# Designing a minibinder against a polyketide cyclase

The target was a polyketide cyclase, or possibly one domain of it.

Target sequence: MIVEQTVRIAKPVSEVFAYLEDQRNATAWREGVISNERVSPGSALKGATFREVAHTPMGQQTATYEVTEVVPNERIEFRVMAGPMKPYGVILLRPAGQGTELTYRLDTHASGMMKIIEKGFAKYLREMIAKSADNVKSIMEGGSTG

Starting binder sequence: GHEELFRQFEKVAREHLREYELQEVPEELIEKVGFLFYRAAQILEQPDTEENQRKLRGILRELRGILAELKRQSQ

Structure prediction before any mutation:
Amino acid sequence: MIVEQTVRIAKPVSEVFAYLEDQRNATAWREGVISNERVSPGSALKGATFREVAHTPMGQQTATYEVTEVVPNERIEFRVMAGPMKPYGVILLRPAGQGTELTYRLDTHASGMMKIIEKGFAKYLREMIAKSADNVKSIMEGGSTG
Amino acid sequence: GHEELFRQFEKVAREHLREYELQEVPEELIEKVGFLFYRAAQILEQPDTEENQRKLRGILRELRGILAELKRQSQ
């Protein structure tokens, strides 16, 4: 299952990318996230792993993800490494006039038993992805932020 | 152990949900079933202890309750 949301942000791609590149900002924009901490050593983003705690329909859950690809001003990809559902995420940026088109995508790619989990989480994932993309727009355009 | 309990959980769900087809299951009930599968899968990743086996048996009872409710709503 692919869940995605696209929003238009009235800010340059470089500014939106710089905000999203800093994983400490995930608590502000990624819906429900309580904390996000780098687990791997070093400062490089590609290949880094992070521990993220979030509110979900299952209550508070902890996930570890690896950033698998970073293309400056264009995209960040990540893979959830543990848990029953290991979605693959893409944050994609494209110039749109003087602004940015942001697409936030999650692919659960379920088969067998995982399809039941995927179906059970479908509404939550759609709402979480959409709200997260909207949060980035609000934050970058001068909305409320922490 | 807990692997056998999880396999039983999966079998119960497949047999009952096949009868109603997943597209025909109310969204609220499919959410609850999906969440139970997620919980069960998390426990399966933990050591096979008596405590974890008790948790899986409890989750299986919850599943049977949800499936009984589904049957009542379909009538």
């Amino acid at each position: 299952m692919i869940v995605e949301q696209t929003v238009r942000i009235a800010k340059p791609v470089s500014e939106v990318f710089a905000y999203l590149e800093d994983q400490r900002n995930a608590t502000a924009w990624r819906e429900g996230v309580i904390s996000n901490e780098r687990v791997s050593p070093g400062s490089a983003l590609k290949g880094a792993t992070f521990r993220e705690v979030a509110h979900t329909p299952m209550g508070q859950q902890t996930a570890t993800y690896e950033v698998t690809e970073v293309v400056p001003n264009e995209r960040i990809e990540f893979r959830v490494m543990a848990g029953p559902m290991k979605p693959y995420g893409v944050i994609l940026l494209r110039p749109a006039g003087q602004g940015t088109e942001l697409t936030y995508r999650l692919d659960t790619h379920a088969s067998g038993m995982m399809k039941i989990i995927e179906k059970g989480f479908a509404k939550y994932l759609r709402e979480m992805i959409a709200k997260s993309a909207d949060n980035v727009k609000s934050i970058m355009e001068g909305g409320s932020t922490g | 152990g807990h692997e056998e309990l999880f396999r039983q959980f999966e079998k119960v769900a497949r047999e009952h949900l096949r009868e109603y087809e997943l597209q025909e299951v109310p969204e609220e009930l499919i959410e609850k079933v999906g969440f139970l599968f997620y919980r069960a899968a998390q426990i399966l990743e933990q050591p096979d202890t008596e405590e974890n086996q008790r948790k899986l048996r409890g989750i299986l009872r919850e599943l049977r309750g949800i499936l009984a409710e589904l049957k009542r709503q379909s009538q």

The structures and binding effects described here are a prediction model's estimates, presumably reasonable, and none was measured.

## Tyrosine in place of Phe37

The first design put tyrosine in place of Phe37, which lay on the binder's second helix against the target's Met113, Ile116 and Ile117. It came out level with the starting design in the prediction, so the start remained the running best. Tyrosine met the same three residues, suggesting that the added hydroxyl neither disturbed the ring's packing nor added much to it.

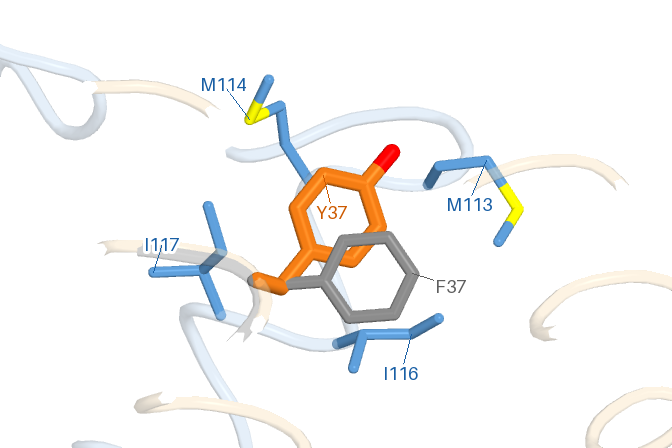
Tyrosine in place of Phe37 beside the target's Met113, Ile116 and Ile117, with the old side chain gray, the new one orange and target residues blue. Throughout, dashed lines are the polar contacts of just the one model drawn; the text goes by what most predictions agree on, which may be fewer bonds.

## Arginine in place of Phe35

Phe35, on the same helix, rested on the target's Pro57, Met58 and Phe121. With arginine in its place, the binder was about as likely to bind, by the model, and the change was set aside. Arginine held only Met58, and the binder's Tyr38 lost touch with the target's Met85 and Ile117. The long aliphatic stem of arginine may have partly stood in for the ring.

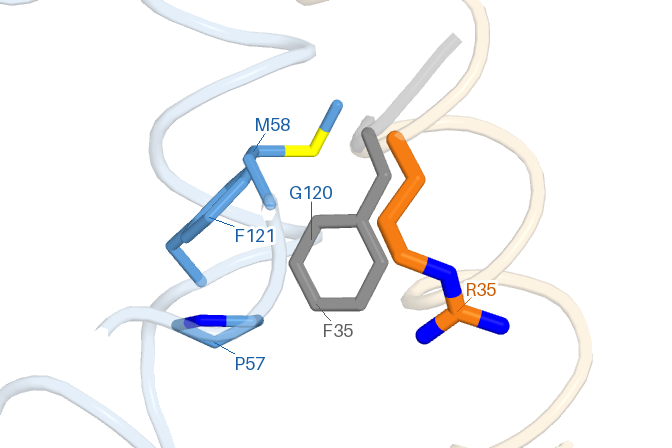
Arginine in place of Phe35, with the target's Pro57, Met58 and Phe121.

## Glutamate in place of Leu17

On the binder's first helix, glutamate was put in place of Leu17, which only grazed the target's Ile116. This design outperformed the start in silico and became the running best.

Glu17 lay against the target's Lys115 and formed a salt bridge with it. Further along the helix, the binder's Phe9 met the target's Met113, while its Glu10 reached Gly112 and hydrogen-bonded to the Met113 backbone. Trading a little-used hydrophobic group for a long polar one probably helped the first helix settle against the target.

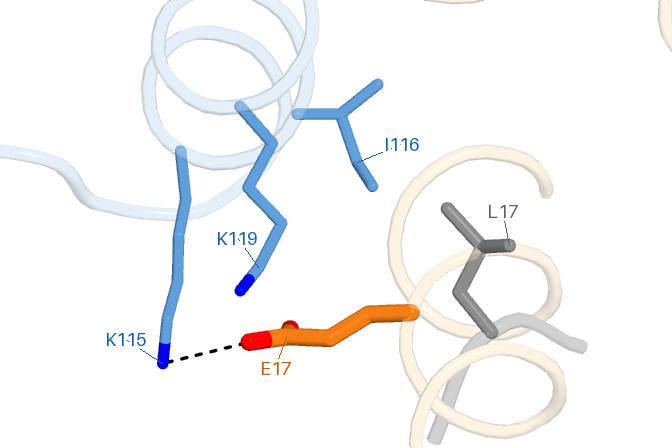
Glutamate in place of Leu17 near the target's Lys115, Ile116 and Lys119, with the old binder laid onto the new pose.

## Glutamate in place of Gln42

Gln42, on the second helix, made a hydrogen bond to the target's Gln61. Glutamate in its place came out behind the running best in the prediction and was dropped. The new side chain hardly reached Gln61. An amide can both donate and accept hydrogen bonds, whereas a carboxylate can only accept, which may explain why so similar a shape served less well.

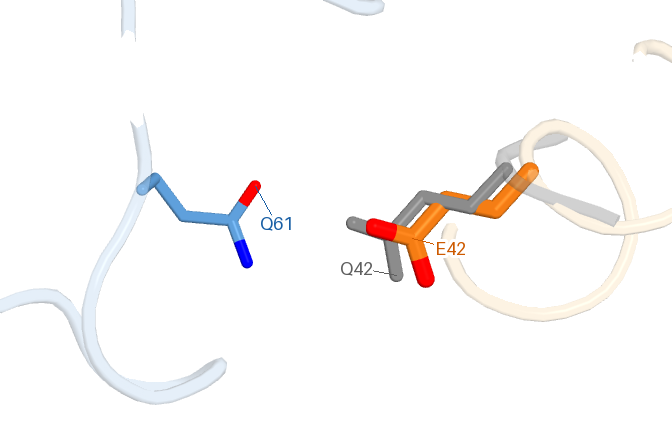
Glutamate in place of Gln42, with the target's Gln61.

## Aspartate in place of Glu31

The next design had aspartate in place of Glu31, a second-helix residue in only faint contact with the target's Gly120 and Lys123. By the model, it was less likely to bind, and glutamate stayed. Asp31 brushed Lys119 and Gly120, and the binder's Ala13 came away from the target's Ile116. The shorter side chain may have held its charge too far from Lys123, though such weak contacts were thin evidence.

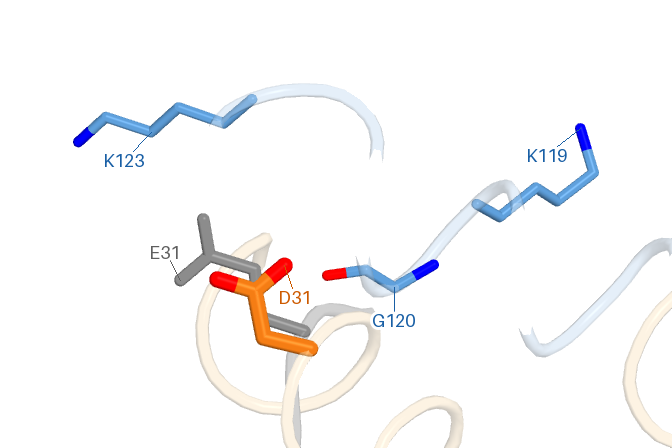
Aspartate in place of Glu31, with the target's Lys119, Gly120 and Lys123.

## Valine in place of Phe35 and tryptophan in place of Tyr38

Two changes came together: valine in place of Phe35 and tryptophan in place of Tyr38. Phe35 had covered the target's Pro57, Met58 and Phe121. Tyr38 had lain among Met58, Gln61, Pro84, Ile117 and Phe121, with a hydrogen bond to Gln61. The pair underperformed the running best in silico and was discarded.

Valine reached only Met58. Tryptophan kept tyrosine's neighbors, but neither it nor the binder's Gln42 hydrogen-bonded to Gln61. The reduced packing or the missing bonds could have been responsible, and the two changes could not be judged separately.

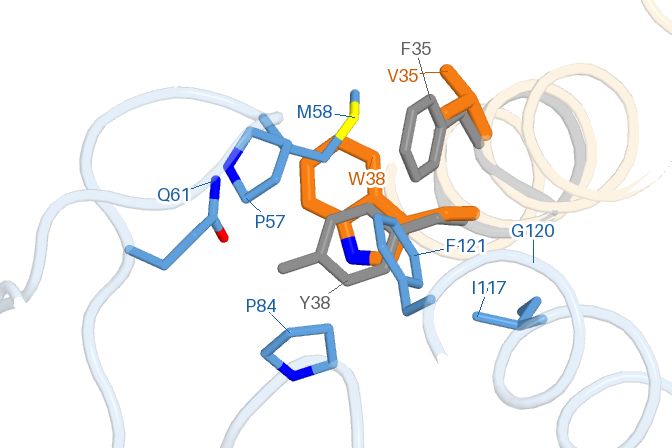
Tryptophan in place of Tyr38 and valine in place of Phe35, with target residues including Pro57, Met58, Gln61, Pro84, Ile117 and Phe121.

## Glutamate in place of Lys11

Lys11, on the first helix, had no lasting contact with the target. Glutamate in its place left the prediction essentially unchanged and was not kept. It found no partner either, so the charge reversal was presumably too far from the interface to matter.

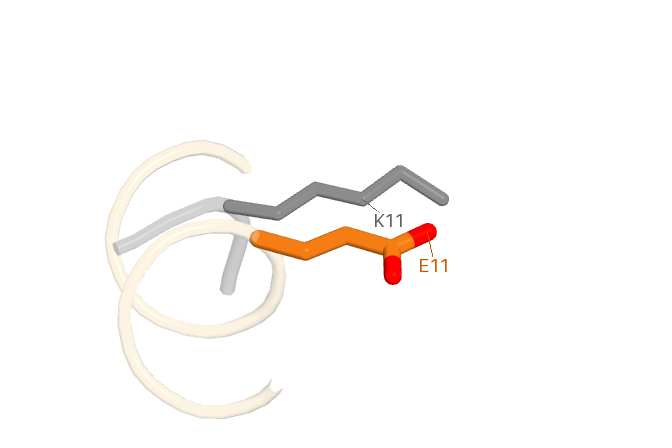
Glutamate in place of Lys11, with no target residue near enough to be drawn.

## Tryptophan in place of Phe6 and glutamine in place of Glu17

This design altered the first helix twice, with tryptophan in place of Phe6 and glutamine in place of Glu17. Phe6 had just skimmed the target's Met113, and Glu17 had held Lys115 through packing and a salt bridge. The design came out ahead in the prediction, and both changes passed into the new running best.

The larger ring of Trp6 settled onto Met113. Gln17 still lay along Lys115, without the salt bridge, while the binder's Tyr38 lost its hold on the target's Gln61. Better cover of Met113 was a plausible source of the gain, but neither change was tested alone. The result did suggest that a charge at position 17 was dispensable.

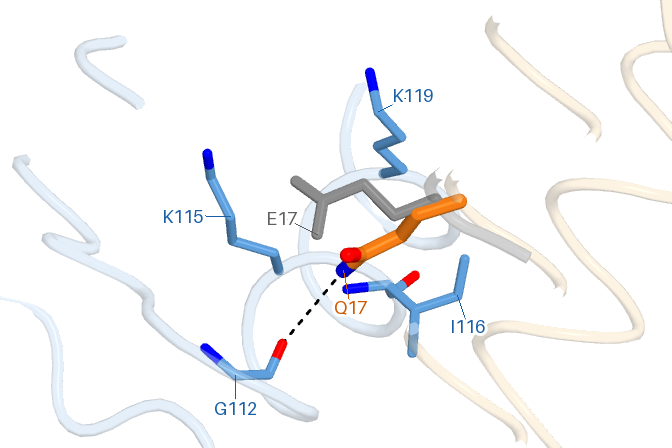
Glutamine in place of Glu17, with the target's Gly112, Lys115, Ile116 and Lys119.

## Glutamine in place of Glu31

Glu31 still sat at the fringe of the target's Gly120 and Lys123. With glutamine in its place, the design underperformed the running best in silico and was dropped. Gln31 made the same light contacts. Elsewhere, the binder's His16 met the target's Ile116, and its Glu27 formed a salt bridge with Arg126. Since glutamine preserved length but removed charge, a loose attraction to Lys123 may have been what was lost.

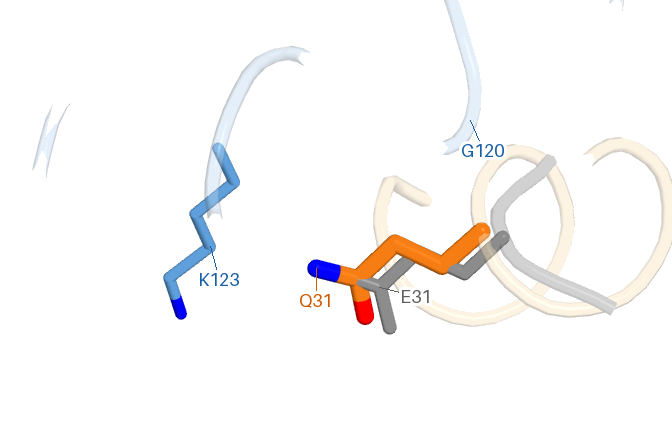
Glutamine in place of Glu31, with the target's Gly120 and Lys123.

## Serine in place of Glu31

Serine was then put in place of Glu31, at the same site near the target's Gly120 and Lys123. The model judged this design less likely to bind, and glutamate again stayed.

Ser31 hydrogen-bonded to the backbone of Gly120, and the binder's His16 and Glu27 gained the same contacts as in the previous design. Extra contacts therefore did not guarantee a better prediction. Taken together, aspartate, glutamine and serine suggested that this position needed both length and negative charge.

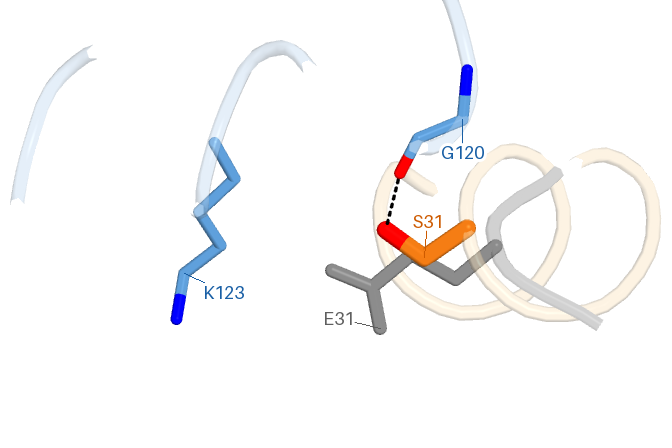
Serine in place of Glu31, with the target's Gly120 and Lys123.

## Tyrosine in place of Phe35

Tyrosine in place of Phe35 added a hydroxyl to the ring that lay on the target's Pro57, Met58 and Phe121. In silico the design matched the running best without displacing it. Tyr35 retained all three contacts, and the binder's His16 picked up the target's Ile116. The two rings appeared to do the same job.

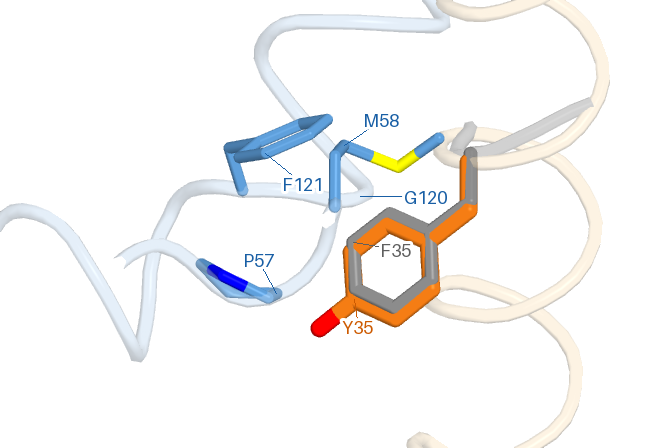
Tyrosine in place of Phe35, with the target's Pro57, Met58 and Phe121.

## Leucine in place of Ala13 and tyrosine in place of Phe35

Leucine in place of Ala13 was combined with tyrosine in place of Phe35. Ala13, on the first helix, had touched the target's Met113 and Ile116, while Phe35 had touched Pro57, Met58 and Phe121. The design came out about even in the prediction, and neither change was carried forward.

Both new residues kept their predecessors' partners, but the binder's Phe9 lost Met113. Because tyrosine alone had been neutral, leucine probably was too, perhaps gaining some packing at the expense of Phe9.

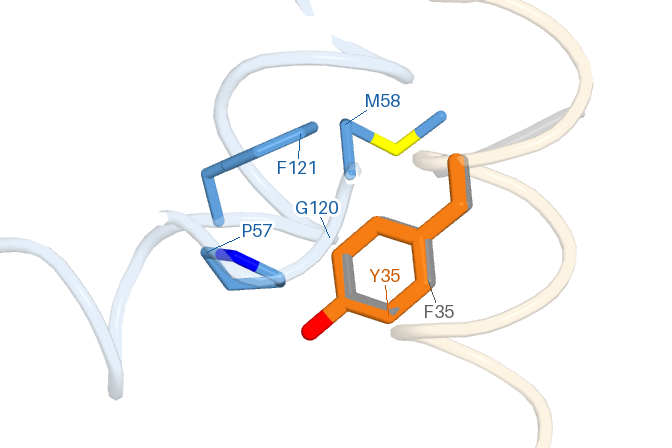
Tyrosine in place of Phe35 in the doubly changed design, with the target's Pro57, Met58 and Phe121.

## Histidine in place of Phe37

Histidine was put in place of Phe37, whose ring lay against the target's Met113, Ile116 and Ile117. By the model, this design was more likely to bind, and it became the running best. His37 touched the same three residues, so the contacts did not explain the gain. As the larger tyrosine had made no difference in an earlier background, a more compact ring may simply have fitted better between the helices.

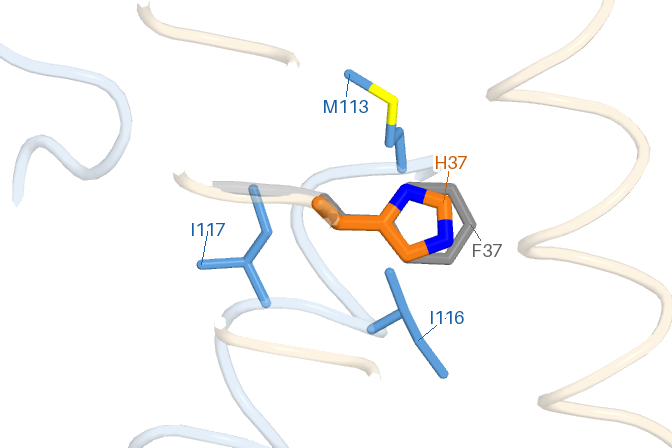
Histidine in place of Phe37, with the target's Met113, Ile116 and Ile117.

## Valine in place of Gln17 and histidine in place of Ile30

The next design carried valine in place of Gln17 and histidine in place of Ile30. In the running best, Gln17 now only brushed the target's Gly112, Lys115 and Ile116, while Ile30, on the second helix, leaned on Lys119. The pair came out far behind in the prediction and was discarded.

Val17 pressed against Lys115 and Ile116, and His30 kept Lys119. The binder's Glu10 and Glu27 gained contacts, but its Val33 lost the target's Ile116. Valine's branching suits helices poorly, and histidine may have matched the lysine's aliphatic stem less well than isoleucine. Either change could have caused the fall.

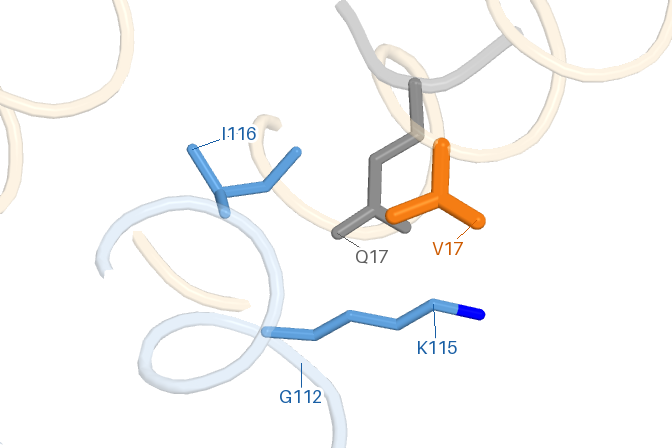
Valine in place of Gln17, with the target's Gly112, Lys115 and Ile116.

## Arginine in place of Glu10

Glu10, on the first helix, made only glancing contact with the target's Met113 in the running best. Arginine in its place performed much the same in silico and was not adopted. Arg10 was equally peripheral, although the binder's Ala13 and His37 both slipped off Met113. The charge at this position apparently mattered little.

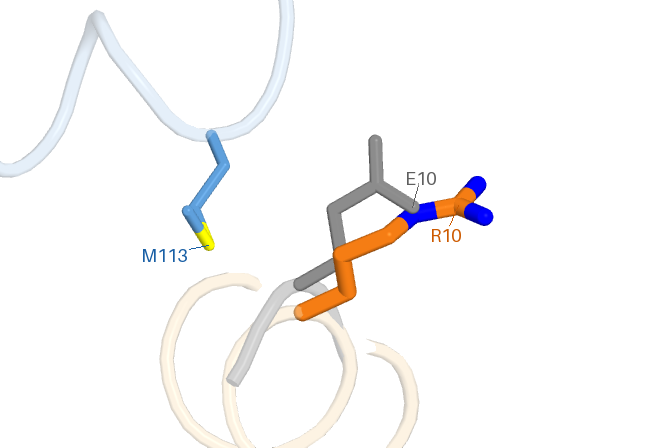
Arginine in place of Glu10, with the target's Met113.

## Aspartate in place of Ala41

Aspartate was put in place of Ala41, a small second-helix residue tucked against the target's Pro84. The design was far less likely to bind, by the model, and alanine stayed.

Asp41 touched Ile117 instead of Pro84. The binder's Gln42 also lost Pro84 and its Val33 lost Ile116, although Glu10 gained contacts at Gly112 and Met113. A carboxylate among nonpolar residues gives up water without finding a partner, a cost that probably unsettled the second helix.

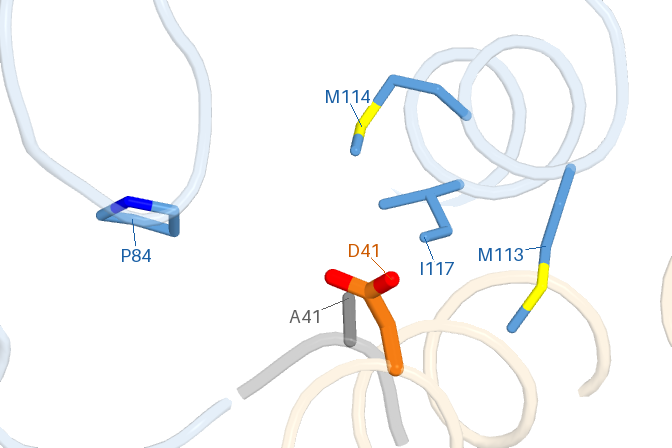
Aspartate in place of Ala41, with the target's Pro84, Met113 and Ile117.

## Asparagine in place of Gln17

Asparagine in place of Gln17 shortened a side chain that lightly touched the target's Gly112, Lys115 and Ile116. This design underperformed the running best by a wide margin in silico and was dropped.

Asn17 brushed the same residues and Lys119. The binder's Ala13 lost the target's Met113 and its Gln42 lost Pro84, while Glu10, His16 and Glu27 gained contacts. These shifts did not clearly account for so large a fall. Asparagine has less reach than glutamine or glutamate and forms helices less readily, and either property may have contributed.

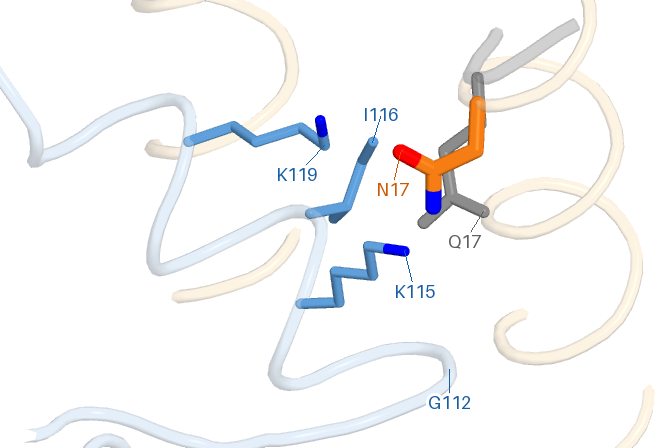
Asparagine in place of Gln17, with the target's Gly112, Lys115, Ile116 and Lys119.

## Histidine in place of Phe35

Histidine was put in place of Phe35, the ring spanning the target's Pro57, Met58 and Phe121. The design came out far behind in the prediction, leaving the running best as it was.

His35 scarcely reached Met58 and missed the other two, while the binder's Val33 and Gln42 lost the target's Ile116 and Pro84, respectively. Phenylalanine, tyrosine and arginine had all served here, so the site seemed to need a large ring or a long aliphatic stem, and histidine offered neither.

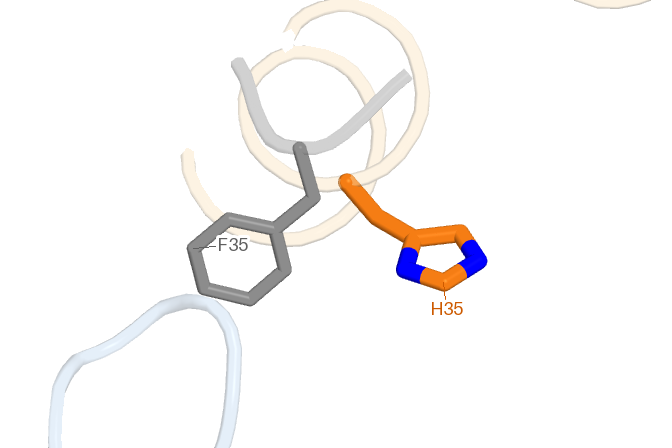
Histidine in place of Phe35, with the old binder laid onto the new pose and no target residue close enough to be drawn.

## The overall best design

The best design had tryptophan in place of Phe6, glutamine in place of the original Leu17 and histidine in place of Phe37. It far outperformed the start in silico, and the model was confident of its interface.

Final binder sequence: GHEELWRQFEKVAREHQREYELQEVPEELIEKVGFLHYRAAQILEQPDTEENQRKLRGILRELRGILAELKRQSQ

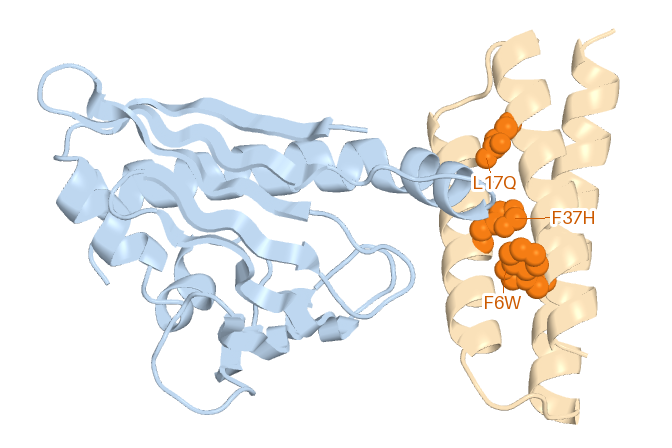
The whole final complex, with the target pale blue, the binder pale orange and side chains that differ from the start shown as orange spheres.

## What the target wants from a binder

The predictions favored a largely nonpolar interface built on two binder helices. Phe9, Ala13, Tyr20, Ile30, Val33 and His37 together covered the target's Met113, Ile116, Ile117 and Lys119. Phe35, Tyr38 and Ala41 covered Pro57, Met58, Pro84 and Phe121, and Gln42 supplied a hydrogen bond to Gln61.

The model preferred a compact histidine ring at binder position 37, a side chain with ample nonpolar surface at 35, a small nonpolar one at 41 and an amide at 42. At the edges, it favored a long polar residue at 17 and glutamate at 31. Tryptophan at 6 belonged to a favorable pair of changes, while positions 10 and 11 tolerated charge reversal.

The changes most strongly disfavored in the predictions were aspartate at 41, histidine at 35, asparagine at 17, and valine at 17 combined with histidine at 30. The predictions also argued against glutamate at 42, against shortening or neutralizing Glu31, and against pairing valine at 35 with tryptophan at 38.